Q: The target is an LtfC/p132/Gp6 beta-sandwich domain-containing protein from unclassified Caudoviricetes: MTTPITFGNKPLKATMYLSQDADFIHDIEPKSDAFPAGMEAWFDILSVSGTVLATWPGVVTSNKITWNVQFDAADGVNSVAGASRFRLYMRLDEDPTQEYLWYSGSIKWEQ

The starting nanobody, numbered sequentially, is: EVQLVESGGGLVQPGRSLTLSCAASGFTGRTYSMTWYRQAPGKQRELVAFIYGAITYYADSVKGRFTISRDNAKNSIYLQMNSLRPEDTALYYCAAREGRGASVDGGADYWGQGTQVTVSS

Predicted structure:
């Protein structure tokens, strides 16, 4: 028996919670021992039409990826009010020309 | 090709201020992430400050004292260094990556030559 061939990697699904006038502060820890040296990660924050409203870089260390996005920054949380989706990308130092879609999902705005 | 040139280093007394500049050329309208690193003799290079768009990060050792900023019209980034301490003595490098994130342990796609900052009495 054979399973149909698929192409591309399916991203993991998640929900992002945002609040107007509140910072986005979040950490991701590695599933295994460490994130690879030179790894990058960033969010693209999307409108309902799929337009990228802002890109939020993470700071990667061996044991976590940290975001601290100020709500009142020009590309911050308030600047993306009404955004509906996000995509989380990563880039590995060993293949620096390749950007991978890691997570994608919806944005839920809390009061 | 992207080229980065640092300037503004020098010898200063503790408690004083300096502003470092990083002039970039060869950009073709792309937005790059920009980082200041520093390296003291015999020590590993460490991340000092990062900027992408309006989003910034700082090493804990410089928070509240250093400010990174960008002037898109001049294709330049700056590091305002206040309340300088002898421990800030290092060669300061400007760096750029075509990716969108920061890595404390990784390298960059483009590096400047460095500008020396020396803080002593």
């Amino acid at each position: 028996m054979t399973t149909p061939i698929t192409f591309g990697n399916k991203p993991l699904k998640a929900t992002m919670y945002l609040s107007q006038d509140a910072d986005f502060i979040h950490d991701i820890e590695p599933k295994s021992d460490a994130f690879p040296a030179g790894m990058e990660a960033w969010f693209d924050i999307l409108s309902v039409s799929g337009t990228v409203l802002a890109t939020w870089p993470g700071v990667v260390t061996s044991n976590k990826i940290t975001w601290n996005v100020q709500f009142d920054a020009a590309d911050g949380v308030n600047s993306v009010a009404g955004a509906s989706r996000f995509r989380l990308y990563m880039r590995l130092d060993e293949d620096p020309t390749q950007e991978y879609l890691w997570y994608s999902g919806s944005i839920k705005w809390e009061q | 090709e992207v080229q980065l040139v640092e300037s503004g280093g020098g010898l200063v007394q503790p408690g004083r201020s300096l502003t470092l500049s990083c002039a970039a050329s060869g950009f073709t309208g792309r937005t790059y992430s920009m980082t200041w690193y520093r390296q003291a003799p015999g020590k590993q290079r460490e991340l000092v400050a990062f900027i992408y768009g309006a989003i910034t990060y700082y090493a804990d050792s410089v928070k509240g004292r250093f400010t990174i900023s960008r002037d898109n019209a001049k294709n330049s980034i700056y590091l305002q260094m206040n309340s300088l301490r002898p421990e800030d003595t290092a060669l300061y490098y400007c760096a750029a990556r075509e990716g969108r994130g920061a890595s404390v342990d990784g390298g960059a796609d483009y590096w400047g030559q460095g500008t020396q900052v020396t803080v002593s009495s």

A: Nothing here has been made or tested; structures and outcomes alike are predictions.

Q: True or false: p.Gly101Ile with p.Val104Ala, in CDR3, would cost the nanobody predicted binding.

A: True, much is lost. Originally, Gly101's backbone hydrogen-bonds to target Glu40, while Val104 pairs backbones with target Val60 and rests against Thr61. The candidate has no reliable pose. Isoleucine may crowd the loop, or alanine may sacrifice packing.

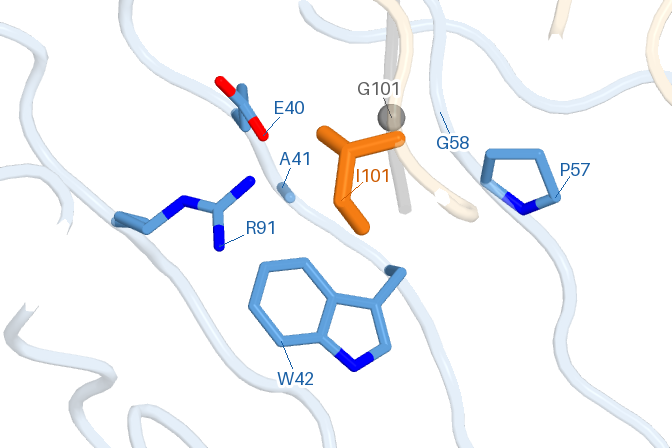
Mutation p.Gly101Ile, with the old residue gray, the new orange, and target residues including Glu40 and Trp42 blue. Only one of the repeated predictions is pictured each time, with dashes for its possible hydrogen bonds; some don't hold up in repeat predictions, and the text doesn't count them.

Q: Can a candidate with p.Tyr57Arg in CDR2 and p.Arg97Lys in CDR3 out-bind the starting design, our reference?

A: No, it is predicted to fall far short. Tyr57 lies against target Pro57 and Val59, hydrogen-bonding to the proline's backbone, and Arg97 forms a salt bridge with target Glu40. Although lysine keeps that positive charge, no convincing complex emerges.

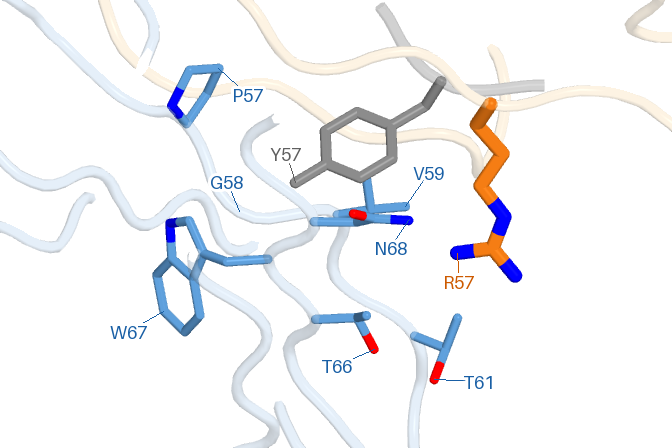
Mutation p.Tyr57Arg near target Pro57, Val59 and Thr61.

Q: Verdict on p.Ala54Gly in CDR2 with p.Glu98Pro in CDR3?

A: Neutral, as modelled, so the reference stays. Gly54 keeps a backbone hydrogen bond to target Asp75 but loses alanine's packing there and against Ala74. Residue 98 only grazes target Arg91 either way. Arg97 gains a salt bridge to target Asp93, perhaps compensating.

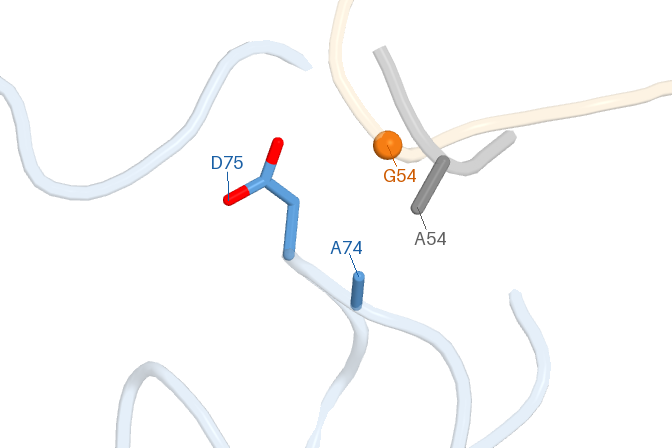
Mutation p.Ala54Gly beside target Ala74 and Asp75.

Q: Is p.Glu98Tyr with p.Gly101Ala harmful or helpful?

A: Very harmful, the prediction suggests. The candidate cannot be placed with confidence. Since Glu98 hardly meets the target, one suspect is the methyl group added where Gly101's backbone engages target Glu40.

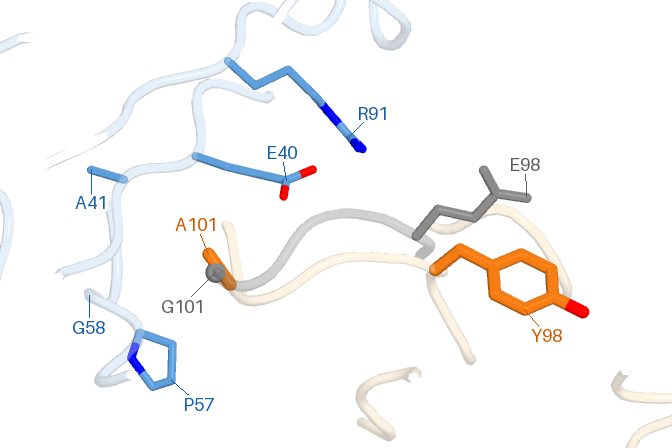
Mutations p.Gly101Ala and p.Glu98Tyr with target Glu40 and Arg91.

Q: True or false: p.Ala54Arg with p.Arg97Asn would weaken predicted binding.

A: True, binding drops, and the pose is uncertain. Short, neutral asparagine cannot reproduce Arg97's salt bridge to target Glu40, and arginine may be too bulky where Ala54 meets target Ala74 and Asp75.

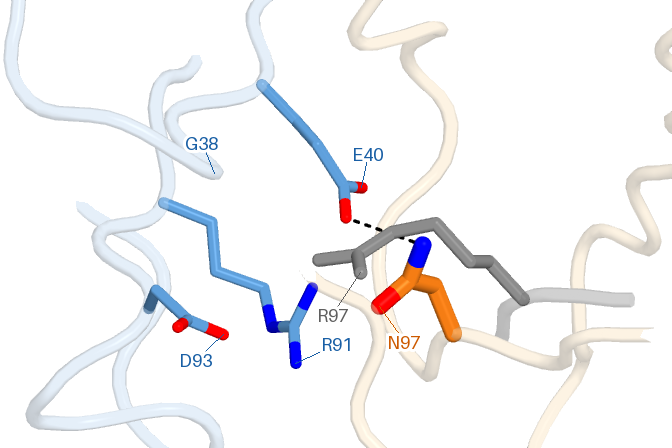
Mutation p.Arg97Asn near target Glu40, Arg91 and Asp93.

Q: Can p.Ser103Gly with p.Asp109Tyr, both in CDR3, beat the reference?

A: No, computed binding falls far short, with no dependable pose. Glycine removes the hydroxyl that bonds to the backbone of target Gly38, and tyrosine removes the charge that pairs with target Arg91. Either loss could matter.

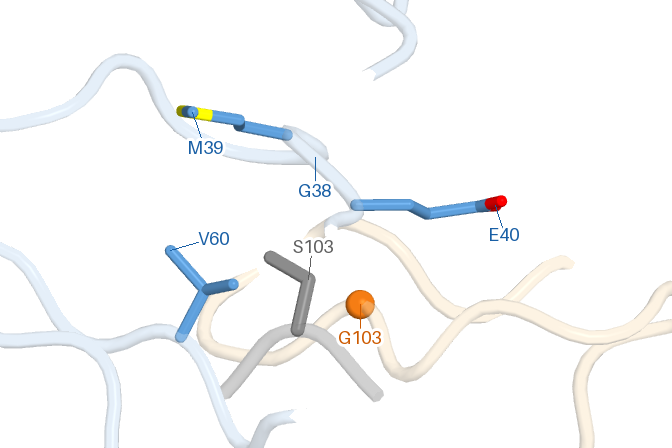
Mutation p.Ser103Gly near target Gly38, Met39 and Val60.

Q: Verdict on p.Arg100Phe with p.Gly106His, also in CDR3?

A: Strongly detrimental, by prediction. Arg100 lies against target Trp42 and Thr55, its backbone bonding to Glu40, while Gly106 only brushes target Gly38. An aromatic ring might seem suited to tryptophan, but the candidate's placement is too uncertain to show any stacking.

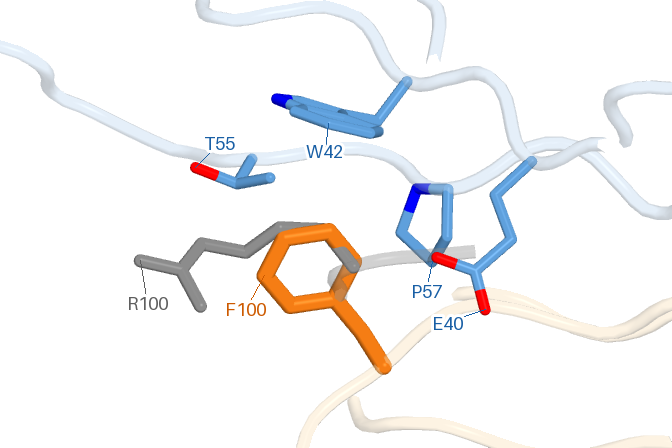
Mutation p.Arg100Phe beside target Glu40, Trp42 and Thr55.

Q: Is p.Gly107Thr with p.Ala108Pro, further along CDR3, harmful or helpful?

A: Very helpful, the prediction suggests, and this becomes the reference. Neither position holds a steady target contact before or after, yet the pose shifts. CDR2's Phe50, Tyr52 and Ile55 gather on target Val59, while Phe50, Tyr52 and Ala54 leave target Pro57, Thr55 and Ala74, respectively. Threonine and proline restrict backbone motion, so they may shape the loop for this arrangement.

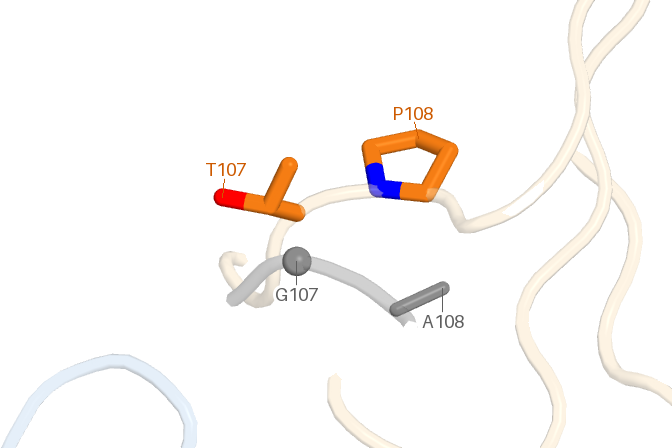
Mutations p.Gly107Thr and p.Ala108Pro, with no target residue near enough to draw.

Q: True or false: adding p.Glu98Asn and p.Gly101Asn would cost predicted binding.

A: True, a great deal. Residue 98 loses its faint touch on target Glu40, while Asn101 hydrogen-bonds to that glutamate and packs against it. Ser103 gains a bond to target Met39, but Arg100 and Ala102 lose backbone bonds to target Glu40 and Gly58. The new contacts seem to come at the expense of the loop's fit.

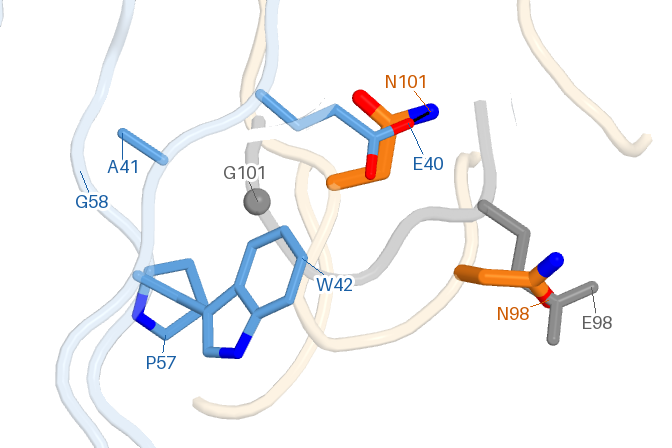
Mutations p.Gly101Asn and p.Glu98Asn with target Glu40, Trp42 and Gly58.

Q: Can a candidate with p.Arg30Gly in CDR1 and p.Glu98Lys out-bind the reference?

A: Yes, it is predicted to, and it becomes the new reference. Residue 30 has no lasting target contact in either form, and residue 98 still skims target Glu40. Elsewhere, Thr31 gains packing against target Pro57, and Tyr57 against target Val59 and Thr61. Lysine may suit the acidic neighborhood better than glutamate, but neither mutation can be credited alone.

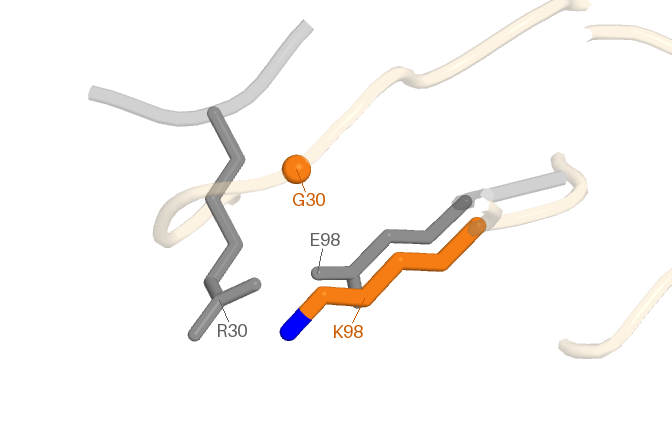
Mutations p.Glu98Lys and p.Arg30Gly, with no target residue near enough to draw.

Q: Verdict on p.Ile55Pro with p.Ser103Gly?

A: Strongly detrimental, as modelled, leaving no trustworthy pose. In the reference, Ile55 nestles among target Val59, Thr66, Trp67 and Asn68, and Ser103 touches target Gly38. Proline may distort CDR2 and give up that packing, while glycine may loosen CDR3.

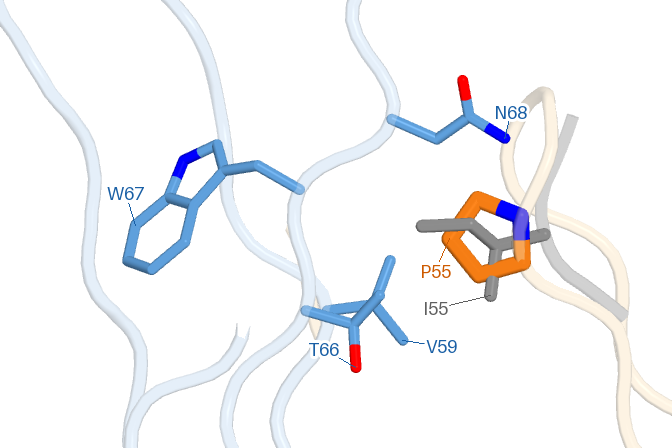
Mutation p.Ile55Pro, overlaid on the reference pose, near target Val59, Thr66, Trp67 and Asn68.

Q: Is p.Arg100Ala with p.Ala102Trp harmful or helpful?

A: Very harmful to predicted binding, with the pose unresolved. Alanine cannot replace Arg100's reach to target Trp42 or its salt bridge with target Glu99. Tryptophan may not fit where Ala102 pairs backbones with target Gly58 and Val60.

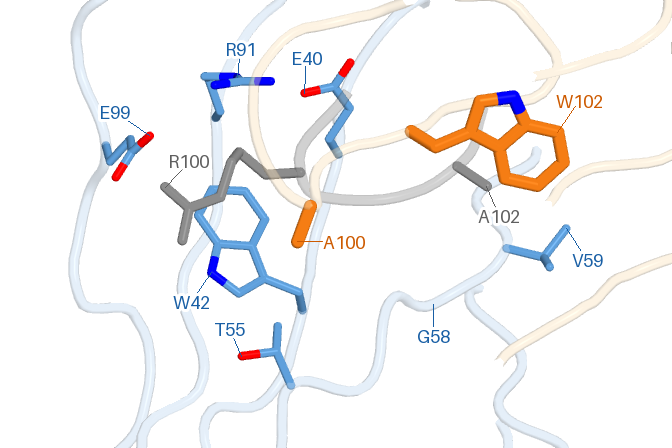
Mutations p.Ala102Trp and p.Arg100Ala with target Trp42, Gly58, Val59 and Glu99.

Q: True or false: p.Arg100Val with p.Gly101Arg would reduce predicted binding.

A: True, sharply, and no clear pose remains. Both original residues bond to target Glu40 through their backbones. Moving arginine one place along probably forfeits its pairing with target Glu99 and crowds the glycine's spot.

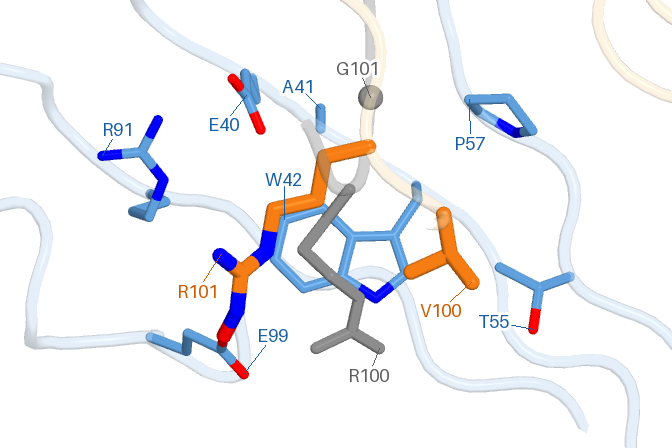
Mutations p.Gly101Arg and p.Arg100Val with target Glu40, Trp42 and Glu99.

Q: Can p.Arg97Tyr with p.Ala102Leu outdo the reference?

A: No, modelled binding falls far short. Leu102 keeps alanine's backbone bonds and its contact with target Val59. Tyr97, however, scarcely reaches target Glu40, whereas arginine bridges to Glu40 and Asp93 and bonds to Gly38's backbone. The pose shifts too, taking Phe50 and Tyr52 off target Val59 and back to their starting partners. Lost charge pairing is a plausible cause.

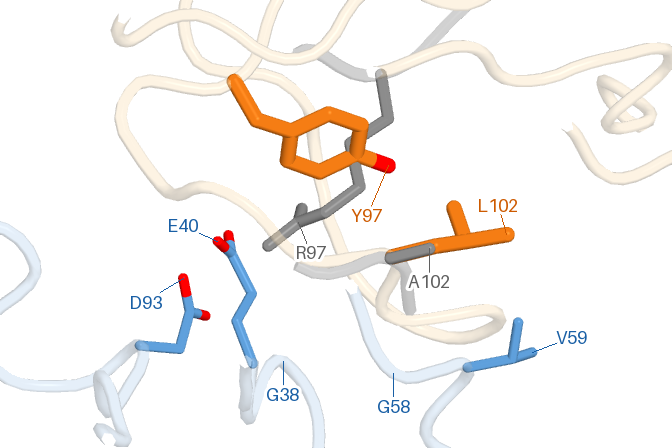
Mutations p.Ala102Leu and p.Arg97Tyr with target Glu40, Val59 and Asp93.

Q: Verdict on p.Arg97Lys with p.Lys98Asp?

A: Strongly detrimental, by prediction. Lys97 retains the bridge to target Glu40 but not arginine's links to Asp93 and Gly38, and Asp98 makes no consistent contact. Arg100 and Gly101 also lose their backbone bonds to target Glu40. Arginine's broad tip may hold several partners better than lysine's, and aspartate may be unwelcome near this acidic patch.

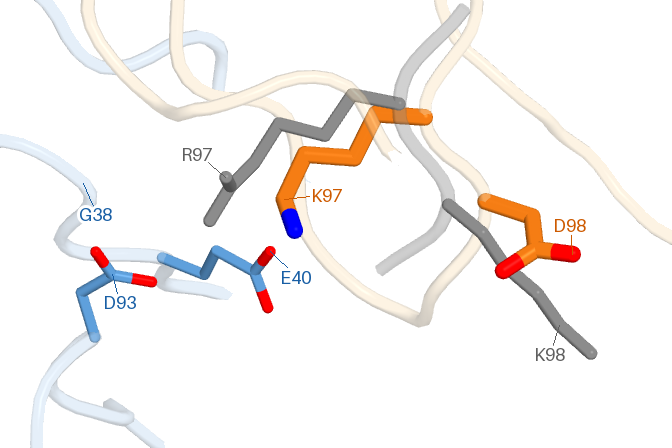
Mutations p.Arg97Lys and p.Lys98Asp with target Gly38, Glu40 and Asp93.

Q: Is p.Gly99Trp with p.Gly101Asn, in CDR3, harmful or helpful?

A: Very harmful, the prediction suggests. Gly99 skims target Glu40 and Arg91, but tryptophan finds no steady partner. Asn101 only brushes target Glu40, without glycine's backbone bond, and Arg97 lets go of target Gly38 and Asp93. The loop may need glycine's small size or flexibility.

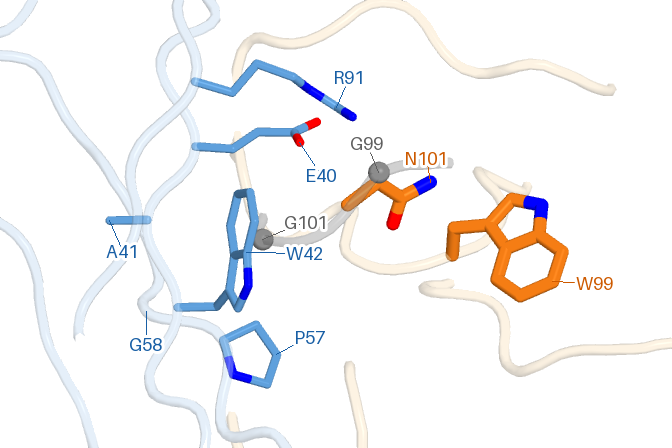
Mutations p.Gly101Asn and p.Gly99Trp with target Glu40, Trp42 and Arg91.

Q: True or false: p.Tyr57Asp with p.Arg97Gly would cost predicted binding.

A: True, heavily, and the candidate lacks a credible pose. Aspartate is probably a poor substitute for Tyr57's ring against target Val59 and Thr61, and glycine cannot form Arg97's salt bridges.

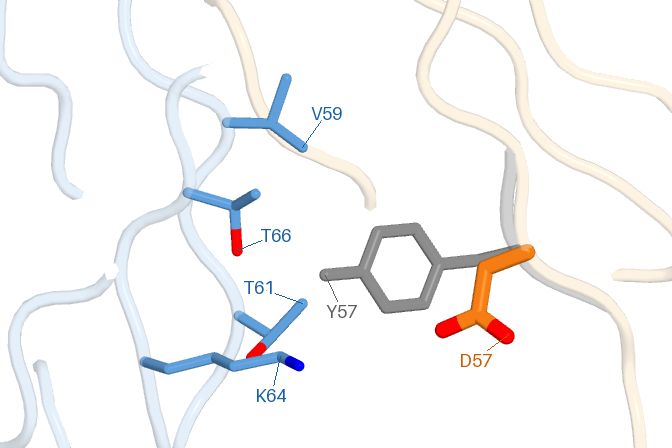
Mutation p.Tyr57Asp, overlaid on the reference pose, near target Val59 and Thr61.

Q: Can a candidate with p.Thr31Ser in CDR1 and p.Tyr52Phe in CDR2 out-bind the reference?

A: No, they are predicted to roughly tie, so the reference stays. Ser31 touches target Pro57 more lightly than threonine does. Phe52 preserves tyrosine's packing against target Pro57 and Val59, suggesting that the hydroxyl is dispensable.

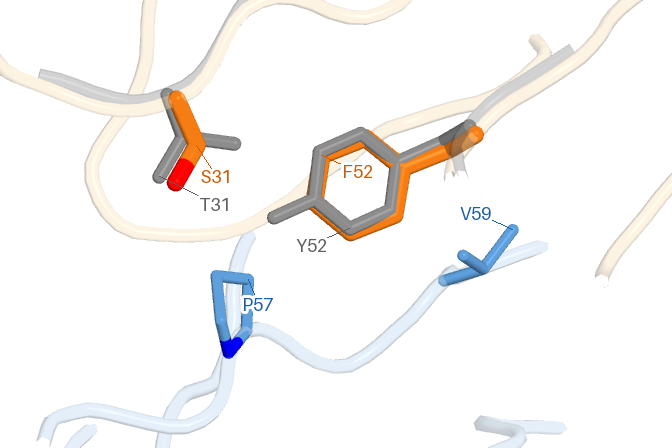
Mutations p.Tyr52Phe and p.Thr31Ser beside target Pro57 and Val59.

Q: Which design comes out best overall?

A: The one carrying p.Arg30Gly, p.Glu98Lys, p.Gly107Thr and p.Ala108Pro, which has a confidently modelled interface and is predicted to bind far better than the start: EVQLVESGGGLVQPGRSLTLSCAASGFTGGTYSMTWYRQAPGKQRELVAFIYGAITYYADSVKGRFTISRDNAKNSIYLQMNSLRPEDTALYYCAARKGRGASVDGTPDYWGQGTQVTVSS

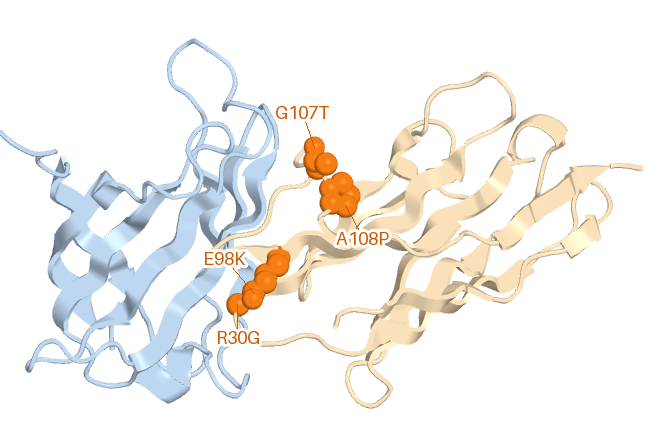
The final complex, with the target pale blue, the nanobody pale orange and the changed side chains as orange spheres.

Q: What does this target want from a binder?

A: The predictions favor a CDR3 whose backbone lies against the target, with Arg100 and Gly101 bonding to target Glu40, Ala102 to target Gly58 and Val60, and Val104 to that same valine. They favor arginine at binder position 97, for target Glu40 and Asp93, and at 100, for target Trp42 and Glu99. In CDR2, they favor aromatic or hydrophobic side chains at 50, 52, 55 and 57, gathered around target Val59.

The predicted gains come from pairs with little direct contact, Thr107 with Pro108 and Gly30 with Lys98, which may help position those anchors. The predictions argue against enlarging Gly101, replacing Arg97 or Arg100, putting charge at binder position 57, or trimming Ser103 to glycine. Because every candidate changes two residues, each single-position lesson remains an inference.